# Swaps in a nanobody against a TfoX/Sxy family protein

The starting design is a nanobody modelled against a TfoX/Sxy family protein from Nitrososphaerota. All structures and binding outcomes here are computed predictions, not measurements.

Target: MKFQKANAEMVSFFDAIAPAAGAGIEKRKMFGYPCRFVNGNLFMGLYNNNMILRLPENDRADFVKLGGKPFEPMPGRIMKEYVLVPKEMIRSRGLKAWIGRSLSYASALPPKQKKAKKKK

Starting design: EVQLVESGGGLVQTGGSLRLSCTASGSLSRFFIAGWYRQVPGTQYELVAGISSGGSTNYEDSVKGRFTISRDNAKNTLYLQMNSLKPEDTGMYYCAGWGSRKLKLSWGQGTQVTVSS

Computed backbone of the complex, before any changes:
Amino acid sequence: MKFQKANAEMVSFFDAIAPAAGAGIEKRKMFGYPCRFVNGNLFMGLYNNNMILRLPENDRADFVKLGGKPFEPMPGRIMKEYVLVPKEMIRSRGLKAWIGRSLSYASALPPKQKKAKKKK
Amino acid sequence: EVQLVESGGGLVQTGGSLRLSCTASGSLSRFFIAGWYRQVPGTQYELVAGISSGGSTNYEDSVKGRFTISRDNAKNTLYLQMNSLKPEDTGMYYCAGWGSRKLKLSWGQGTQVTVSS
């Protein structure tokens, strides 16, 4: 898989559609990619020029039936809780509803402590 | 959890070279991206260079042509060769990896690079 920066248009789109910071929701960048965490749990982000979402098993199965894909950042390494939203689906109807489901799922997970004590 | 340990920082004169190393306590191949960040005094953390599991690289514009990132999966080690160093390259350099299992960013403790005039 090639490593490339997300283009400015995709970053702007992500920032417009992603939930705002606040109420336990936190913006982070991971190798330059915008991501969103809730209570220390990642639930959405960009990788290359694609969006990833964290979803429970039933929602992942439904998402894949609608043309979504398992997130496989390395050959043979599927990230079980995540789906890759291909570019052709980014402007699809209902994407915001899937983001909402992702946020709800991650909000129900046990909170994770950040390593903020050593943040530099 | 994978621990990352940097080494190779130090004091060097302008125009000099340093090679930073980052050894992973587990398998470096568990990261789909690994790379180097730096914090220059008075600035935010900045991505210096990244390398994917497939070997694709990306560099911050001010270091292109001077710095080279590489990885040796057999030694679980990430490298940053820094040539033609400038005083503005002074800072704390951190190894980082984005893990495939938890999508969690792992950070090292940092190694100081100081470039004197």

Numbering is sequential along each chain, not by antibody convention. The binder surrounds target Phe31 with Ile33 from CDR1, Tyr37 and Leu47 from the framework, and Trp98 and Leu105 from CDR3. CDR2 meets target Phe3, Lys5 and Met74.

## Ile33Asp/Gly97Ile

Problem: Binder Ile33 rests against target Phe3, Phe31 and Tyr47, and CDR3's Gly97 grazes Phe31. Does Ile33Asp/Gly97Ile improve binding?

Solution: No, predicted binding is far worse, with no reliable pose. Burying a charge among aromatic rings may be costly, as may crowding position 97.

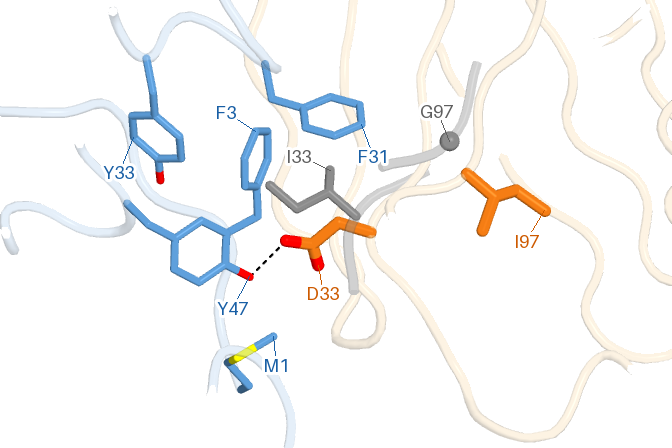
Ile33Asp/Gly97Ile near target Phe3, Phe31 and Tyr47, with old side chains gray, new ones orange and target residues blue. Only one of the repeated predictions is pictured each time, with dashes for its possible hydrogen bonds; only those that persist from model to model count as bonds in the text.

## Lys104Asp/Leu105Glu

Problem: In CDR3, Lys104 skims target Met30 and Lys115, while Leu105 lies against Met30 and Phe31. Would Lys104Asp/Leu105Glu raise or lower binding?

Solution: It is predicted to raise it, and both swaps are kept. Glu105 retains target Met30 and forms a salt bridge with Arg28. Acidic side chains plausibly suit this basic neighborhood.

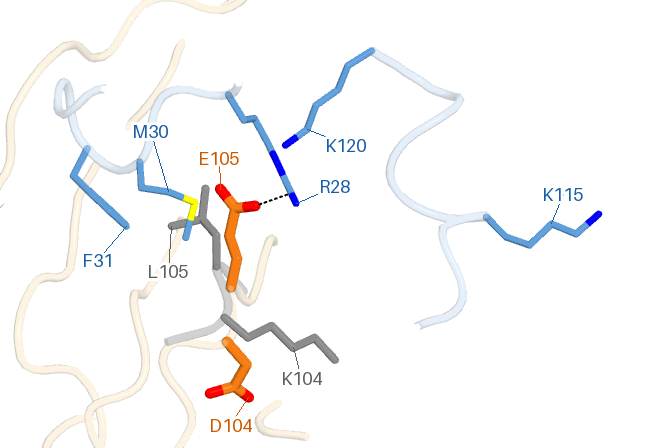
Lys104Asp/Leu105Glu near target Arg28, Met30 and Phe31.

## Asn58Arg/Leu103His

Problem: CDR2's Asn58 touches target Phe3, and CDR3's Leu103 contacts target Leu42, Phe71, Met79 and Tyr82. Is binding up, down or flat after Asn58Arg/Leu103His?

Solution: Up, in the model, and both swaps carry forward. Arg58 lies along target Phe3, Gln4 and Lys5 and hydrogen-bonds to Phe31's backbone. His103 hydrogen-bonds to target Arg54 and Tyr82. Together these may outweigh the losses, including binder Asp61's salt bridge to target Lys5.

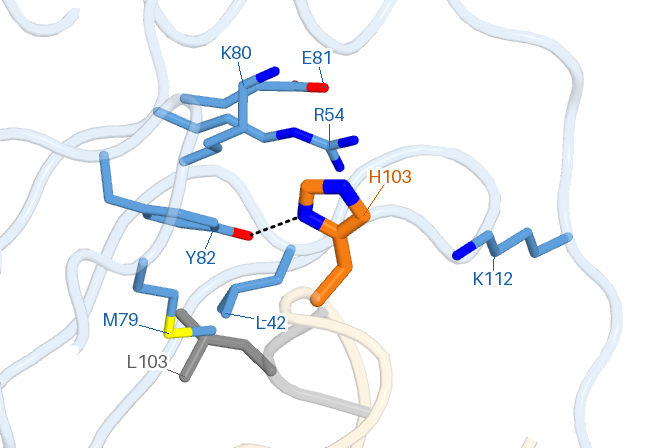
Leu103His near target Leu42, Arg54 and Tyr82.

## Asp104Gly/Glu105Gln

Problem: Binder Asp104 now pairs with target Lys114, and Glu105 leans on target Met30 and Phe31. Does Asp104Gly/Glu105Gln improve recognition?

Solution: No, predicted recognition worsens sharply, and no dependable pose emerges. Two charges disappear and glycine may loosen the loop, but these effects cannot be separated.

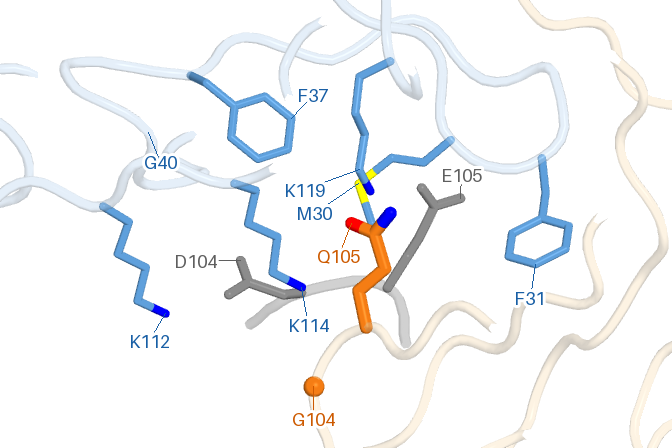
Asp104Gly/Glu105Gln laid onto the earlier pose, near target Met30, Phe31 and Lys114.

## Ala34Ile/Glu105Gly

Problem: CDR1's Ala34 brushes target Phe31, while binder Glu105 contacts that ring and Met30. Does Ala34Ile/Glu105Gly make binding stronger?

Solution: No, predicted binding is much weaker. Ile34 gains no real contact, Gly105 only skims target Met30, and binder Trp107 leaves target Lys118. Lost packing at 105 or excess bulk at 34 could be responsible.

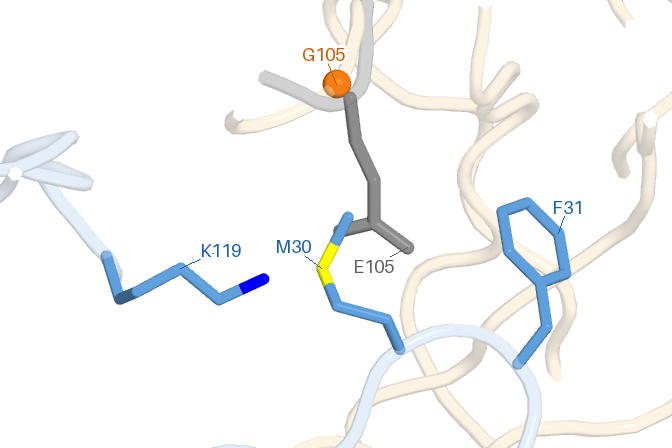
Glu105Gly near target Met30 and Phe31.

## Ala34Met/Trp98Phe

Problem: Binder Ala34 grazes target Phe31, and Trp98 covers target Met30 and Phe31. Would Ala34Met/Trp98Phe raise or lower binding?

Solution: It is expected to lower it greatly. With no trustworthy pose, contacts cannot explain why, though a smaller ring might fill tryptophan's space poorly.

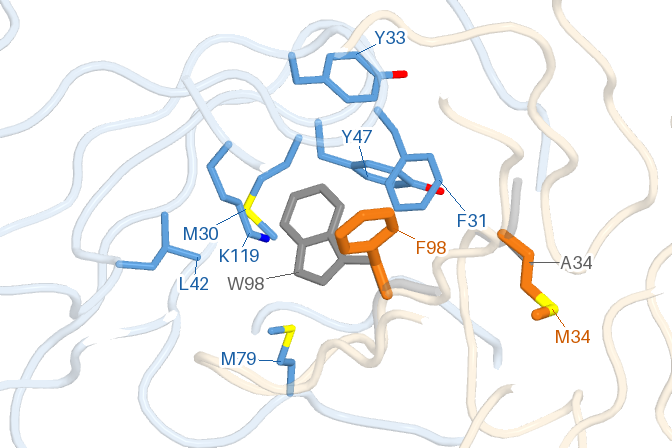
Ala34Met/Trp98Phe laid onto the earlier pose, near target Met30 and Phe31.

## Phe32Ile/Ile51Leu

Problem: CDR1's Phe32 nestles among target Tyr47, Pro73, Met74 and Met79, while CDR2's Ile51 hardly reaches target Phe3. Is binding up, down or flat after Phe32Ile/Ile51Leu?

Solution: Far down, by prediction, with no convincing pose. Isoleucine branches near the backbone and may fit position 32 badly, or Leu51 may disturb CDR2.

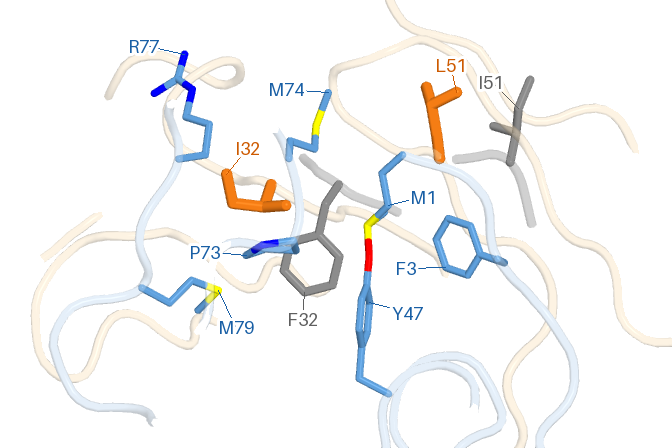
Phe32Ile/Ile51Leu near target Phe3, Tyr47 and Pro73.

## Arg58Ile/Trp98Phe

Problem: Binder Arg58 spans target Phe3 to Lys5 and bonds to Phe31's backbone, while Trp98 covers target Met30 and Phe31. Does Arg58Ile/Trp98Phe improve recognition?

Solution: No, computed recognition is far poorer, and the binder cannot be placed reliably. Isoleucine lacks arginine's reach and side-chain hydrogen bonds, which may compound the effect of shrinking the ring at 98.

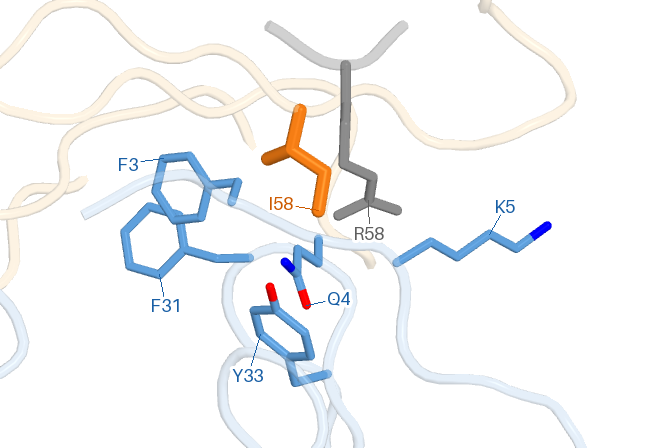
Arg58Ile near target Phe3, Gln4, Lys5 and Phe31.

## Asp104Asn/Glu105Leu

Problem: Binder Asp104 pairs with target Lys114, and Glu105 rests on target Met30 and Phe31. Does Asp104Asn/Glu105Leu strengthen binding?

Solution: No, predicted binding falls steeply, without a credible pose. Removing both acids together again looks costly in this design, although neither is shown to be essential alone.

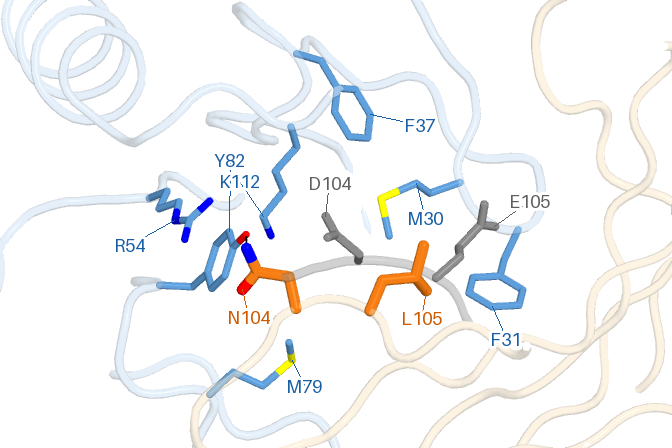
Asp104Asn/Glu105Leu near target Met30, Phe31 and Lys112.

## Ser52Asn/Ser56Ala

Problem: In CDR2, Ser52 hydrogen-bonds to the target backbone at Met1, and Ser56 at Phe3. Both contact Phe3, and Ser56 also meets target Lys2. Would Ser52Asn/Ser56Ala raise or lower binding?

Solution: It is predicted to raise it, and this variant becomes the best design so far. Asn52 keeps target Phe3 and bonds to Lys2's backbone, while Ala56 makes only glancing contact. Binder Arg30 also no longer sits close to target Arg77. The new bond or reduced repulsion may help.

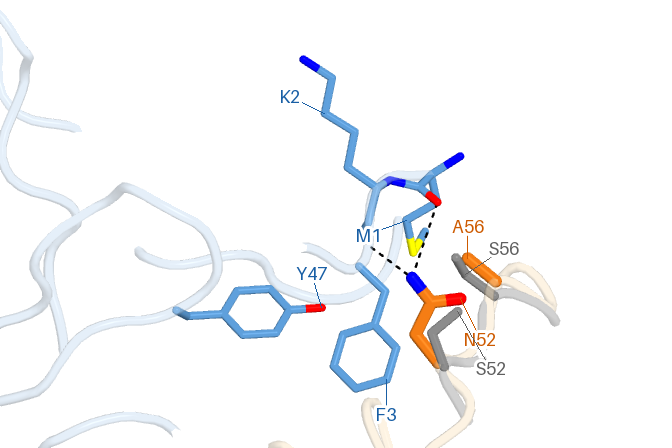
Ser52Asn/Ser56Ala near target Met1, Lys2 and Phe3.

## Ala34Met/Trp98Phe with the new CDR2

Problem: Binder Ala34 still grazes target Phe31, and Trp98 covers target Met30 and Phe31. Is binding now up, down or flat after Ala34Met/Trp98Phe?

Solution: Down, in the model. Met34 adds no packing, and Phe98 contacts target Met30, Leu42 and Met79 but leaves Phe31. CDR1 also loses contacts with target Met74 and Tyr47, suggesting a poorer overall fit.

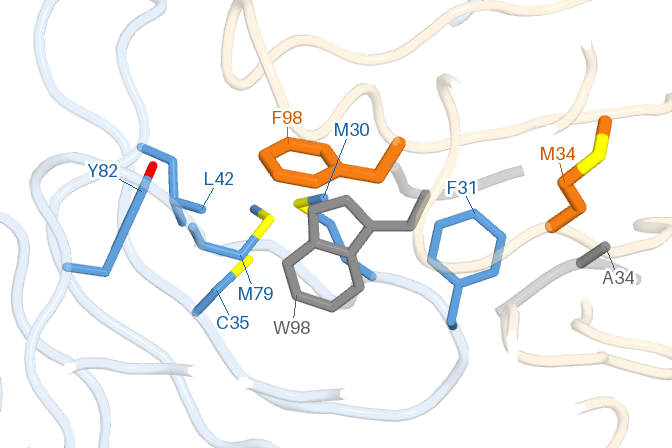
Ala34Met/Trp98Phe near target Met30, Phe31 and Leu42.

## Ala56Ser/Trp98Phe

Problem: Binder Ala56 skims target Met1 and Phe3, while Trp98 lies on target Met30 and Phe31. Does Ala56Ser/Trp98Phe improve recognition?

Solution: No, predicted recognition worsens greatly. Ser56 meets target Phe3, and Phe98 touches target Met30, Phe31 and Leu42. However, the pose shifts, and CDR3 loses packing against target Met79 and Arg54, which may outweigh those contacts.

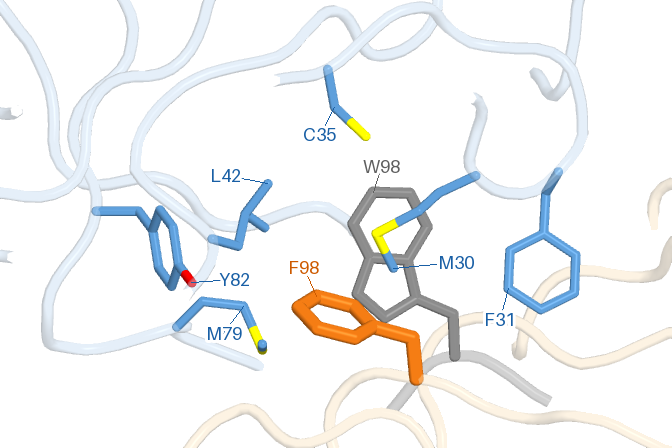
Trp98Phe near target Met30, Phe31 and Leu42.

## Phe32Leu/Ser100Met

Problem: Binder Phe32 contacts target Tyr47, Pro73, Met74 and Met79, and CDR3's Ser100 also meets Met79. Does Phe32Leu/Ser100Met improve binding?

Solution: No, predicted binding stays about the same, so neither swap is kept. Leu32 contacts target Tyr47, Phe71 and Pro73, and Met100 retains target Met79. Leucine apparently can serve this hydrophobic patch.

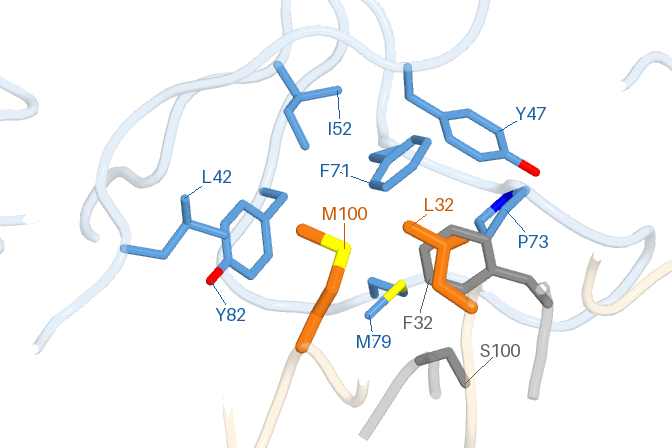
Phe32Leu/Ser100Met near target Tyr47, Phe71, Pro73 and Met79.

## Ser29Met/Glu105Leu

Problem: The backbone of CDR1's Ser29 hydrogen-bonds to target Arg77. Binder Glu105 contacts target Met30 and Phe31, bonding to the latter's backbone. Would Ser29Met/Glu105Leu raise or lower binding?

Solution: Neither is expected, and the variant is set aside. Met29 only brushes the target, while Leu105 preserves the packing. Binder Asp104 gains a salt bridge with target Arg28, perhaps compensating for the lost bonds.

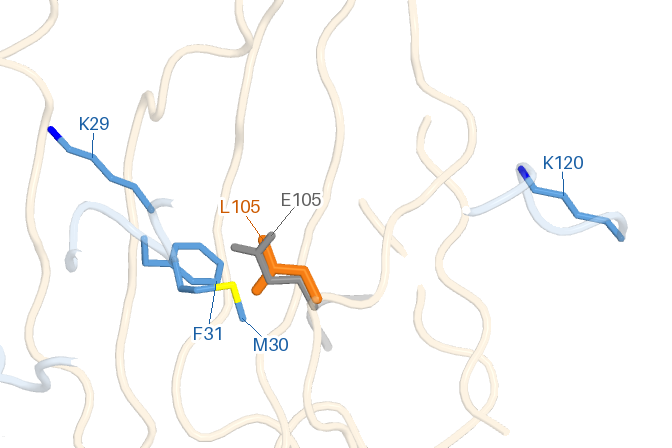
Glu105Leu near target Met30 and Phe31.

## Gly35Arg/Ser53Gln

Problem: CDR1's Gly35 lightly touches target Phe31, and CDR2's Ser53 rests on target Met74. Is binding up, down or flat after Gly35Arg/Ser53Gln?

Solution: Far down, by prediction, with no secure pose. Arginine may crowd the space that holds target Phe31, though Gln53 could also contribute.

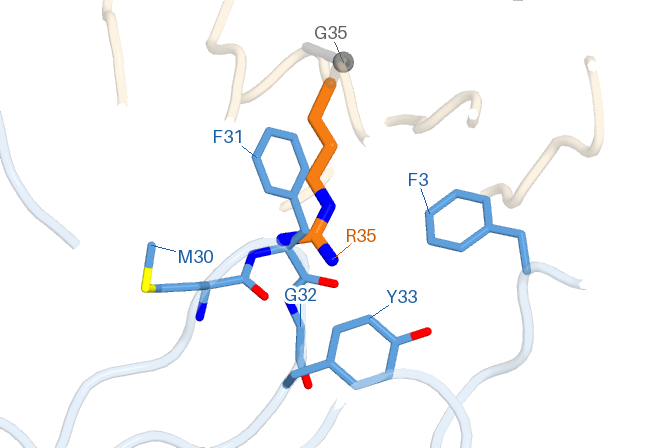
Gly35Arg laid onto the earlier pose, near target Phe31 and Tyr33.

## Phe32Leu/Trp98Phe

Problem: Binder Phe32 meets target Tyr47, Pro73, Met74 and Met79, and Trp98 covers target Met30 and Phe31. Does Phe32Leu/Trp98Phe improve recognition?

Solution: No, modelled recognition is much worse. Both new side chains find hydrophobic partners, but binder Ser100 and His103 lose packing against target Met79, Arg54 and Tyr82. Since Leu32 is tolerated alongside Met100, Phe98 is the likelier cause.

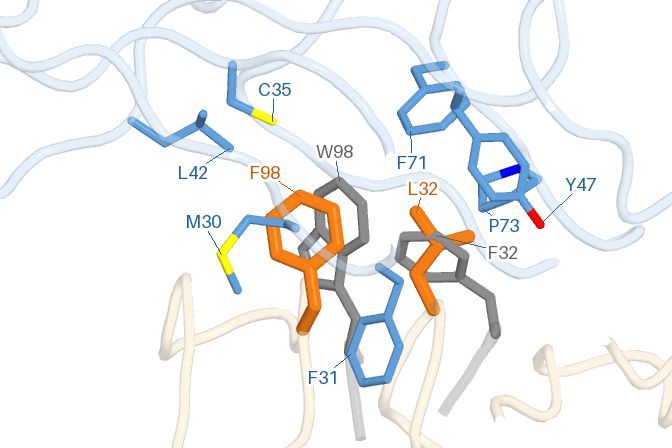
Phe32Leu/Trp98Phe near target Met30, Phe31 and Tyr47.

## Arg58Val/His103Tyr

Problem: Binder Arg58 spans target Phe3 to Lys5 and bonds to Phe31's backbone, while His103 bonds to target Arg54 and Tyr82. Does Arg58Val/His103Tyr strengthen binding?

Solution: No, predicted binding drops sharply. Val58 keeps only target Phe3 and Gln4, and Tyr103 finds no lasting contact. Losing hydrogen bonds at both sites is a likely reason.

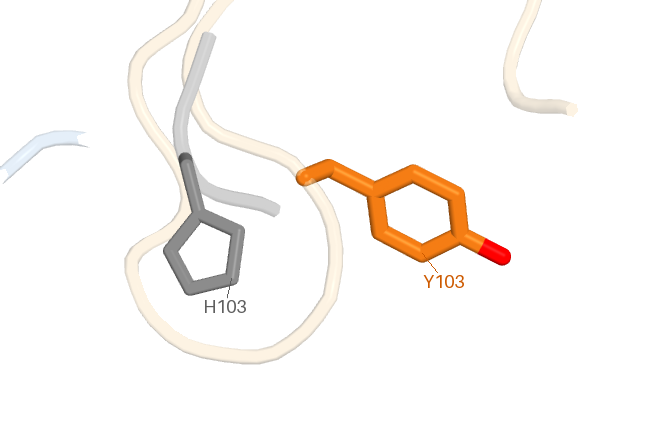
His103Tyr, with the old binder laid onto the new pose and no target residue close enough to draw.

## Ile33Leu/Asp104Arg

Problem: Binder Ile33 contacts target Phe3, Phe31 and Tyr47, and Asp104 now pairs with target Lys112. Would Ile33Leu/Asp104Arg raise or lower binding?

Solution: Neither: predicted binding is about unchanged, and the swaps are not kept. The pose shifts, Leu33 retains the same aromatic partners, and Arg104 merely grazes target Lys112. That salt bridge seems dispensable here.

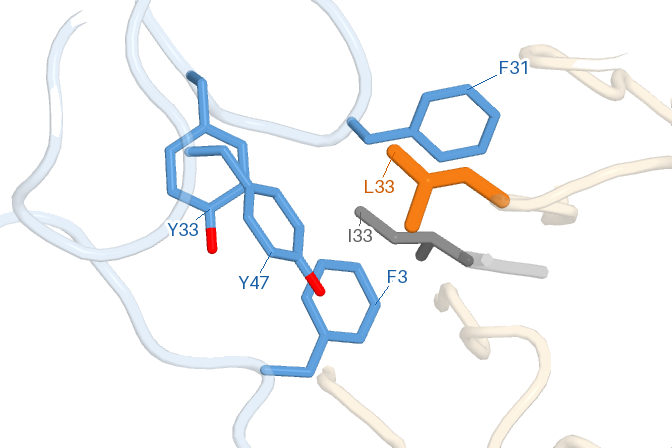
Ile33Leu near target Phe3, Phe31 and Tyr47.

## What this target wants

The best design overall carries Ser52Asn/Ser56Ala/Asn58Arg/Leu103His/Lys104Asp/Leu105Glu. It is predicted to bind far better than the start, with moderate confidence in its modelled interface.

Final design: EVQLVESGGGLVQTGGSLRLSCTASGSLSRFFIAGWYRQVPGTQYELVAGINSGGATRYEDSVKGRFTISRDNAKNTLYLQMNSLKPEDTGMYYCAGWGSRKHDESWGQGTQVTVSS

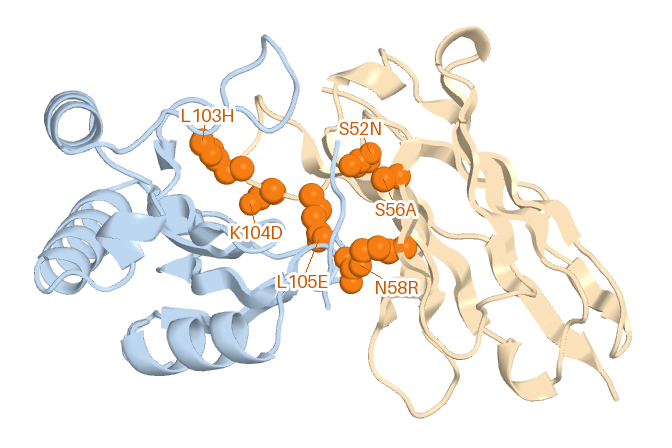
The final complex, with the target pale blue, the binder pale orange and side chains that differ from the start as orange spheres.

The predictions favor a hydrophobic cradle for target Phe31, built from binder Ile33, Tyr37, Leu47 and Trp98, with Phe32 on the patch around target Tyr47. Leucine appears acceptable at binder positions 32 and 33. Around this core they favor hydrogen bonds, from Asn52 and Arg58 to the target backbone and from His103 to target Arg54 and Tyr82. They also favor at least one acid at 104 or 105, and a side chain at 105 long enough to pack against target Met30.

Because the swaps come in pairs, individual effects remain inferences. Still, every variant with Trp98Phe fares worse, and the predictions also discourage aspartate at binder position 33, bulk at 34, 35 or 97, branched hydrophobic residues at 58, and removing both acids at 104 and 105.